Target, an HPt domain-containing protein from Arthrobacter: MNTSSLPLVSMDSLRELEESLDGQSVLCRGFVHRYVQMWPQRLCRIKVAVNSHQWDEATEAALSLFSSSAMVGAEQLGQLAGDLVELLKQRHFEGASDYLAALALCGDRTAVELEDSYVQSTA

Starting nanobody, numbered sequentially along the chain: QLQLVESGGGLVQAGGSMRLSCAASGSNDDDIMGWHRQAPGKQRELVAAIMDDYTGDTDSVKGRFTISRDNTKNTVYLQMNSLKVEDTAVYYCARFEWPSRLKAYWGQGTQVTVSS

In silico complex, binder last:
Amino acid sequence: MNTSSLPLVSMDSLRELEESLDGQSVLCRGFVHRYVQMWPQRLCRIKVAVNSHQWDEATEAALSLFSSSAMVGAEQLGQLAGDLVELLKQRHFEGASDYLAALALCGDRTAVELEDSYVQSTA
Amino acid sequence: QLQLVESGGGLVQAGGSMRLSCAASGSNDDDIMGWHRQAPGKQRELVAAIMDDYTGDTDSVKGRFTISRDNTKNTVYLQMNSLKVEDTAVYYCARFEWPSRLKAYWGQGTQVTVSS
């Protein structure tokens, strides 16, 4: 796990997301706000699947987090989600609880940063 | 190989409703998908977008259009209500692949014509 060289949130990625939405900054802030609101549910989905040994569901949940994190510039969280996907594909299930703790901490920090630095800064 | 196929366009009277469909084929339906339109003599513009299960529209349509998705059919819809003559355009379904956001996939378009 090597996230130390990545920002928690990339403002360049958020500007690129806005460009993908034709410069619609209100829509973009709404998408990012919904990402923040859904973070606890995304974490819960991953934790439940891992803890109940539903490996296909755990992989799907982690991929969904990876994709949505990449879109909103959550680079550290996206890296952890990608690492989790790789572990699950290689059937390395034993470290899942350690990854879940790191994922939860990173996601909580990411949600706060996105809310404070982007969603609320110009709303 | 990703392909986007729009359907559901046609002629409709002002004040009416129409639903467009966009069938996607290929892998990875989780990127941003959107509906754009291009009226004669105008630049193409976004009207609605979906990311994961989050949706929104743009000021040009002001809550009259709703985008939705049925993941079991790999299909994205645009419900258009309270149609106006100025909504006449070719409507395109688009998908922006992440992380390669500069690479967009577009359908061939479907004509919507709103008569007064």

Structures and outcomes alike are computed: a model's assessment of the interface, rather than an experiment, settles each verdict.

## Step 1: Y54R + R101N

In the binder, Tyr54 of CDR2 rests against target Phe31 and Arg34, and Arg101 of CDR3 forms a salt bridge with target Glu16. If Y54R + R101N is introduced, the predicted verdict is severe impairment. The variant cannot be placed reliably on the target, so its contacts are unknown. Lost aromatic packing, lost charge pairing or both may be responsible.

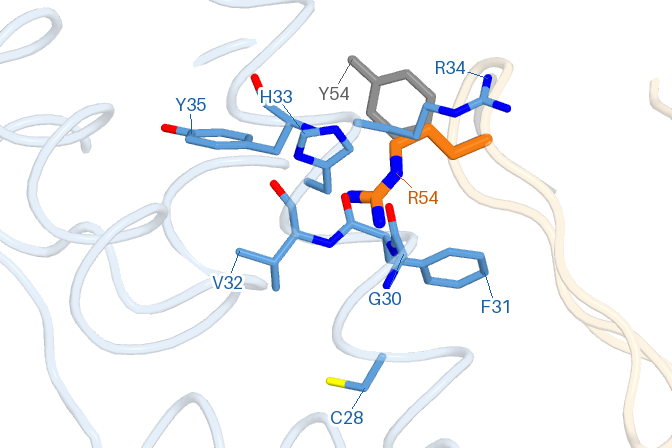
Y54R overlaid on the parent's pose near target Phe31 and Arg34, with the old side chain gray, the new one orange and target residues blue. Throughout, dashed lines are the polar contacts of just the one model drawn; some don't hold up in repeat predictions, and the text doesn't count them.

## Step 2: W98K + S100K

In CDR3, Trp98 lies against target Leu17, Ala70 and Met71, while Ser100 has no stable partner. W98K + S100K raises predicted affinity, and the variant becomes the parent sequence. Lys98 retains contact with Met71, hydrogen-bonds to target Ser13 and pairs with target Glu16. Lys100 finds no partner, so Lys98 probably matters more, although the edits are tested together.

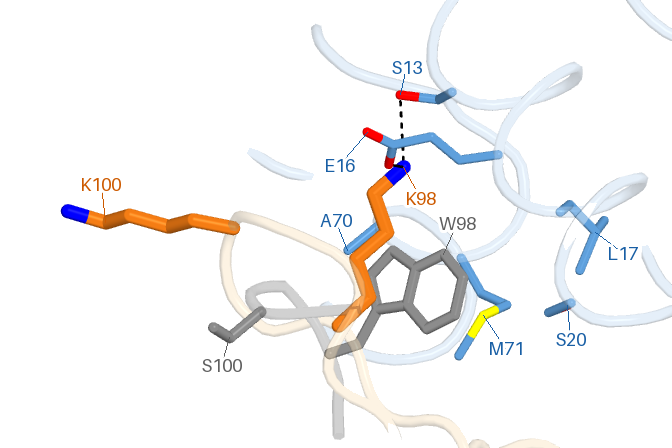
W98K + S100K with target Ser13, Glu16 and Met71.

## Step 3: D30I + K98D

Asp30 of CDR1 pairs with target Arg42, hydrogen-bonds to Ser64 and touches Ser67 and Ser68; binder Lys98 engages target Ser13, Glu16 and Met71. Due to D30I + K98D, the modelled interaction is badly undermined. Ile30 keeps only Ser67, and Asp98 merely grazes Met71. Losing both sets of polar bonds is the likely cause.

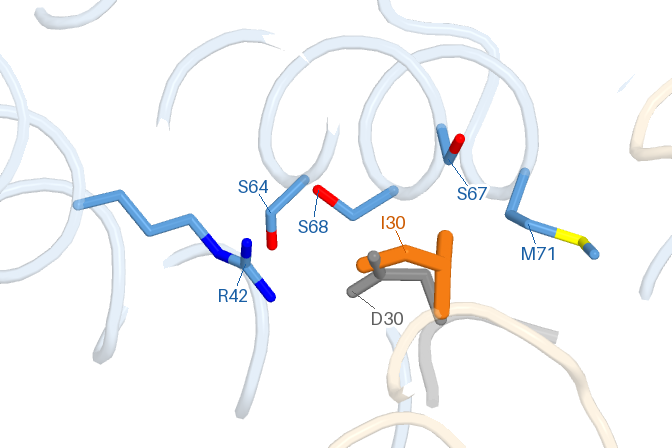
D30I with target Arg42, Ser64, Ser67 and Ser68.

## Step 4: M51L

Met51 of CDR2 contacts target Phe31 and Met71. With M51L, the predicted association deteriorates. Leu51 keeps Phe31 but loses Met71, suggesting that a shorter, branched side chain cannot span both.

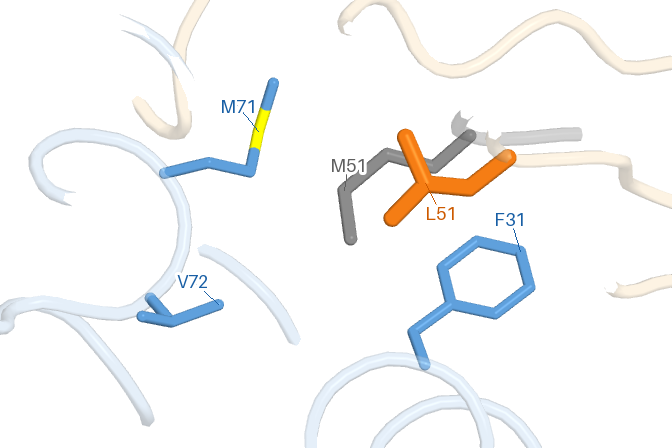
M51L with target Phe31 and Met71.

## Step 5: D30E + I50V

Binder Asp30 engages target Arg42, Ser64, Ser67 and Ser68, while Ile50 of CDR2 only brushes target Phe31. With D30E + I50V, computed binding improves over the parent sequence, and both edits are carried forward. Both positions keep their partners, and binder Asp52 gains contact with target Met38. Glutamate's extra methylene may preserve the polar bonds while letting the neighboring loop settle.

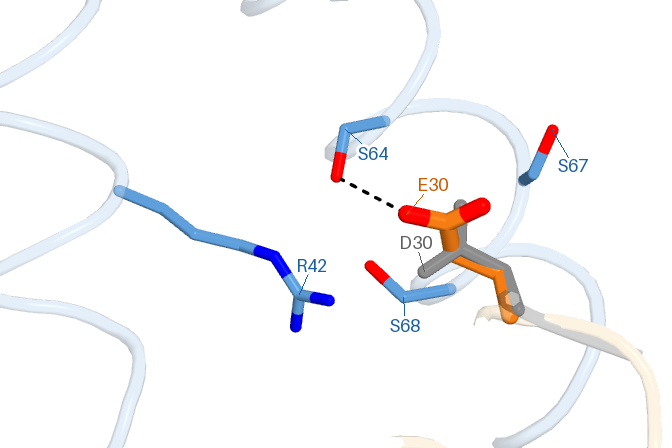
D30E with target Arg42, Ser64, Ser67 and Ser68.

## Step 6: K98W

Binder Lys98 bonds to target Ser13 and Glu16 and leans on Met71. With K98W, the nanobody is predicted to bind far less tightly. Trp98 contacts target Leu17 and Met71 but makes neither polar bond. Binder Arg101 picks up a salt bridge to Glu16 without rescuing the design, so lysine's placement probably matters as well as its charge.

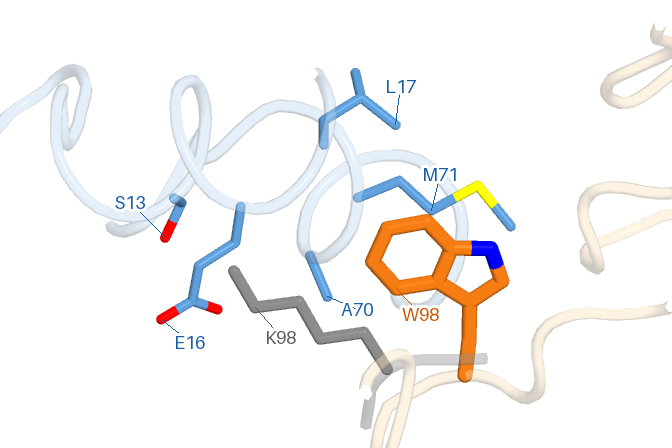
K98W with target Ser13, Glu16, Leu17 and Met71.

## Step 7: M51L + K98W

Binder Met51 and Lys98 share target Met71; the first also reaches target Phe31, the second Ser13 and Glu16. If M51L + K98W is introduced, a large impairment is expected. Leu51 loses Met71. Trp98 covers target Leu17, Ala70 and Met71 and hydrogen-bonds to the Ala70 backbone, apparently a poor exchange for lysine's bonds.

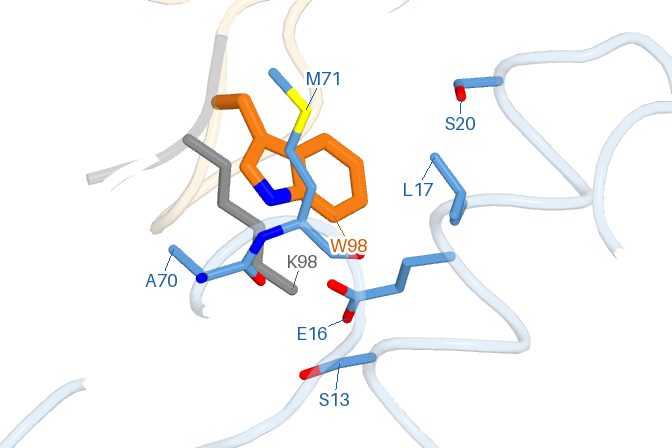
K98W with target Leu17, Ala70 and Met71.

## Step 8: E30D + K98W

Binder Glu30 bonds to target Arg42 and Ser64, and binder Lys98 to target Ser13 and Glu16. E30D + K98W sharply lowers predicted affinity. Asp30 is left with target Ser67, to which it hydrogen-bonds, and Trp98 with target Ala70 and Met71. The drop probably reflects disrupted polar contacts in both loops.

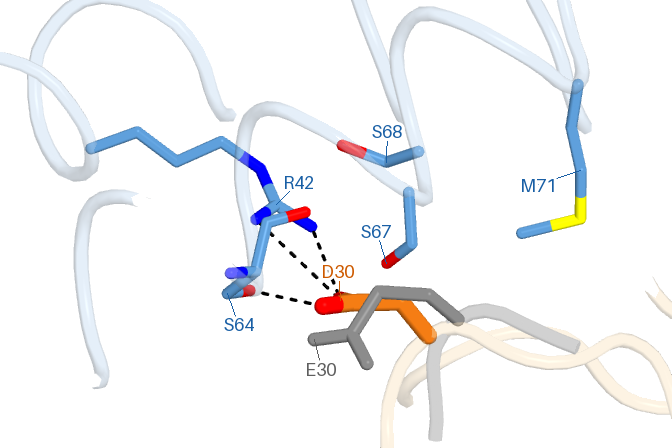
E30D with target Arg42, Ser64 and Ser67.

## Step 9: E30D

Binder Glu30 reaches target Arg42, Ser64, Ser67 and Ser68. Due to E30D alone, the computed interaction is weakened. Asp30 keeps all these partners, but binder Asp52 loses target Met38. This mirrors step 5 and suggests that glutamate's length contributes to the gain there.

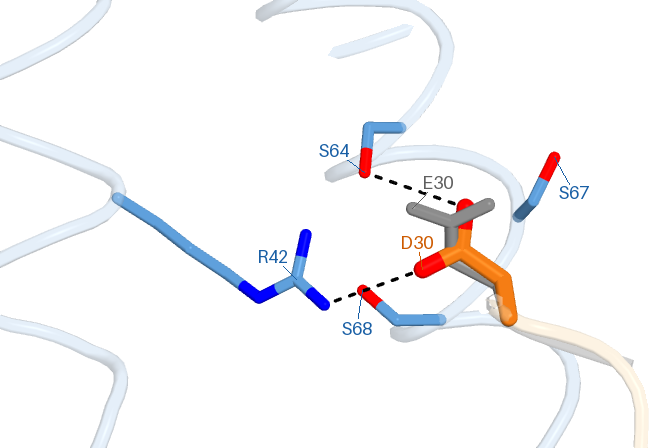
E30D with target Arg42, Ser64, Ser67 and Ser68.

## Step 10: E30D + M51L

Binder Glu30 bonds to target Arg42 and Ser64, while binder Met51 spans target Phe31 and Met71. With E30D + M51L, the modelled association deteriorates greatly. Asp30 keeps its salt bridge but loses Ser64, and neither Leu51 nor binder Lys98 holds on to Met71. Two separately unfavorable edits appear to compound.

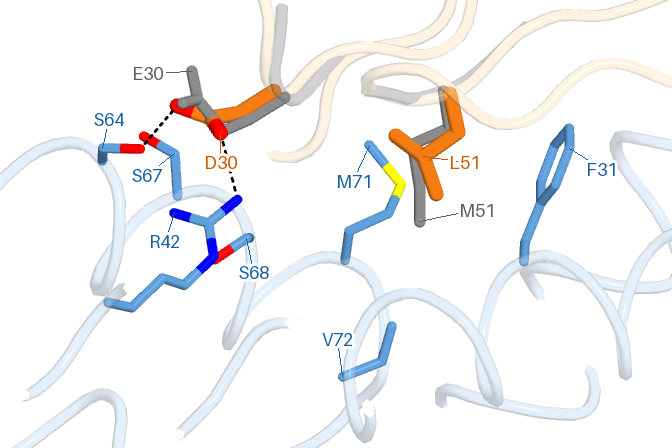
E30D + M51L with target Phe31, Arg42, Ser64 and Met71.

## Step 11: K98D

Binder Lys98 contacts target Ser13, Glu16 and Met71. With K98D, predicted binding falls far below that of the parent sequence. Asp98 scarcely reaches Met71 and loses both polar bonds. It is probably too short, and its negative charge is ill suited to the vicinity of Glu16.

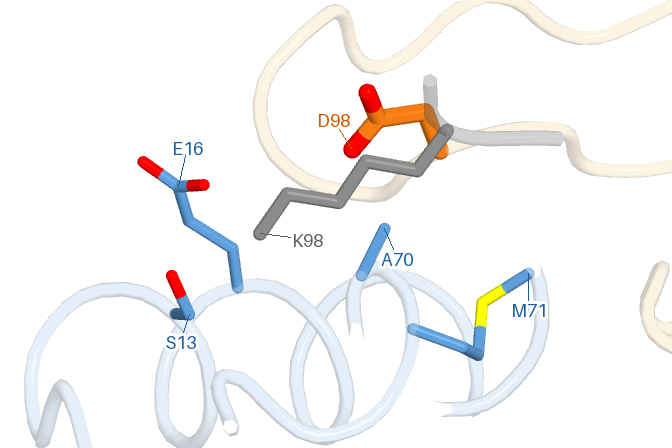
K98D with target Ser13, Glu16 and Met71.

## Step 12: T55A + K98W

Thr55 of CDR2 has no lasting target contact, whereas binder Lys98 bonds to target Ser13 and Glu16. With T55A + K98W, the nanobody is expected to bind much less tightly. Ala55 remains unengaged, and Trp98 lies against target Leu17, Ala70 and Met71. Step 6 suggests that K98W could account for the loss by itself.

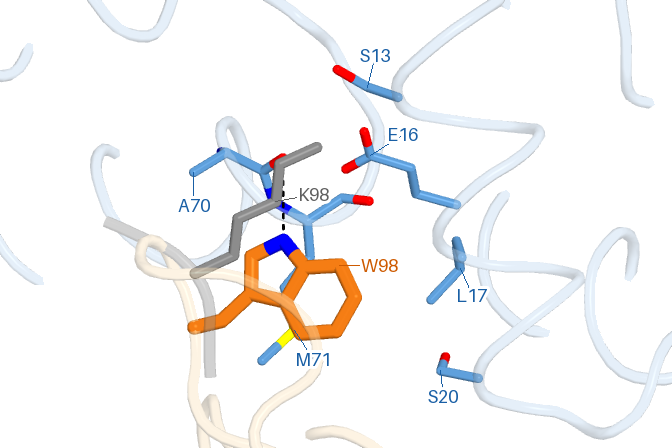
K98W with target Glu16, Leu17, Ala70 and Met71.

## Step 13: E30R

Binder Glu30 pairs with target Arg42 beside Ser64, Ser67 and Ser68. If E30R is introduced, the predicted verdict is impairment. Arg30 lies along target Leu63, Ser64 and Ser67, without the salt bridge or hydrogen bond. That packing may partly offset placing a positive charge near Arg42.

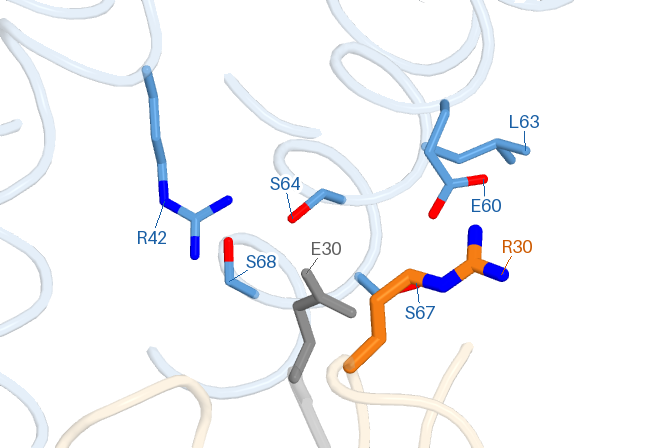
E30R with target Arg42, Leu63, Ser64 and Ser67.

## Step 14: V50S + K98V

Binder Val50 skims target Phe31, and binder Lys98 engages target Ser13, Glu16 and Met71. V50S + K98V greatly lowers computed affinity. Ser50 still skims Phe31, while Val98 only grazes target Ala70. Binder Ile32 and Ala49 also lose Met71 and Phe31, respectively. The missing lysine is the likeliest cause, though Ser50 may contribute.

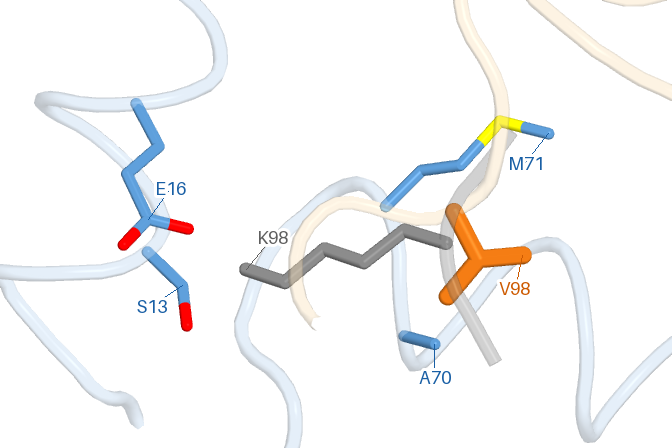
K98V with target Ser13, Glu16, Ala70 and Met71.

## Step 15: A104I

Ala104 of CDR3 makes no consistent contact with the target. Due to A104I, the predicted interaction is reinforced, and the edit joins the parent sequence. Ile104 only brushes target Ser20, but binder Phe96 now meets target Leu21, and binder Leu102 meets target Leu17. The larger side chain may act indirectly, bracing the loop against the target helix.

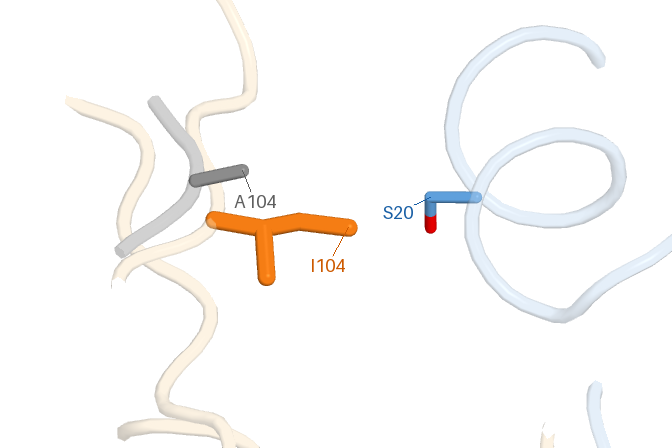
A104I with target Ser20.

## Step 16: D53G + L102R

Asp53 of CDR2 forms a salt bridge with target Arg34. Leu102 of CDR3 rests on target Glu16, Leu17 and Ser20, with a backbone hydrogen bond to Glu16. With D53G + L102R, the nanobody is predicted to bind less tightly. Gly53 has no stable partner, and Arg102 hardly reaches Glu16. New backbone hydrogen bonds from binder Asp52 and Lys100 apparently fail to make up for these losses.

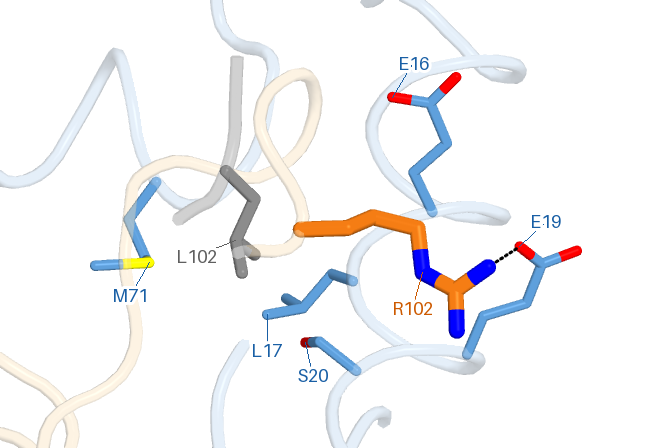
L102R with target Glu16, Leu17 and Ser20.

## Step 17: V50Y

Binder Val50 makes only marginal contact with target Phe31. With V50Y, modelled binding deteriorates relative to the parent sequence. Tyr50 engages Phe31 no better, and contacts shift around it: binder Met51 trades target Met71 for Arg34, and binder Asp52 loses target Met38. The bulky ring probably displaces CDR2.

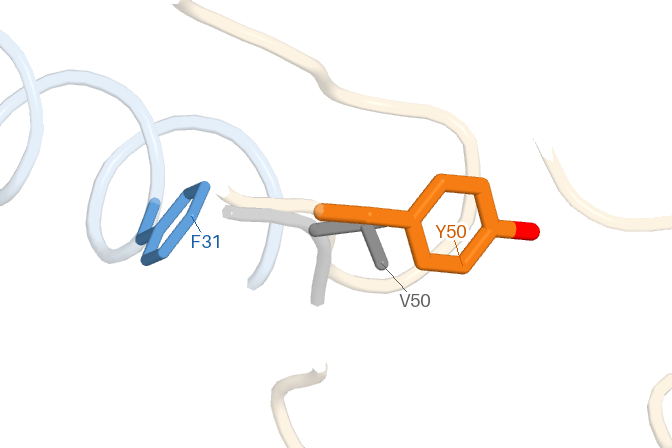
V50Y with target Phe31.

## The resulting design

The best design carries D30E + I50V + W98K + S100K + A104I and is predicted to bind far better than the start, with a confidently modelled interface.

Its sequence: QLQLVESGGGLVQAGGSMRLSCAASGSNDEDIMGWHRQAPGKQRELVAAVMDDYTGDTDSVKGRFTISRDNTKNTVYLQMNSLKVEDTAVYYCARFEKPKRLKIYWGQGTQVTVSS

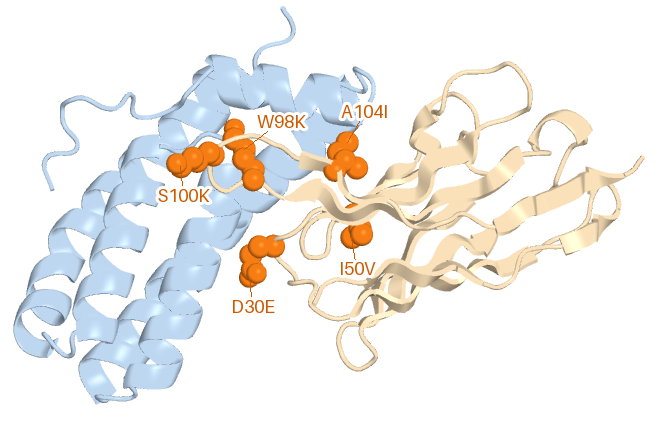
The final complex, with the target pale blue, the binder pale orange and side chains that differ from the start as orange spheres.

## What the target wants

The predictions most clearly favor lysine at binder position 98, where it reaches target Ser13, Glu16 and Met71. Position 30 favors glutamate beside target Ser64, Ser67 and Ser68. Its reach may matter as much as its charge, since in the final model binder Asp52 supplies the salt bridge to target Arg42. Position 51 favors flexible methionine across target Phe31 and Met71, and position 104 favors isoleucine over alanine, probably as support for CDR3.

Binder Tyr54 on target Phe31, binder Asp53 on target Arg34 and binder Leu102 on target Leu17 also look worth keeping, although each is changed only alongside another edit. The predictions argue against tryptophan or short side chains at binder position 98, aspartate or arginine at 30, leucine at 51 and a bulky ring at 50.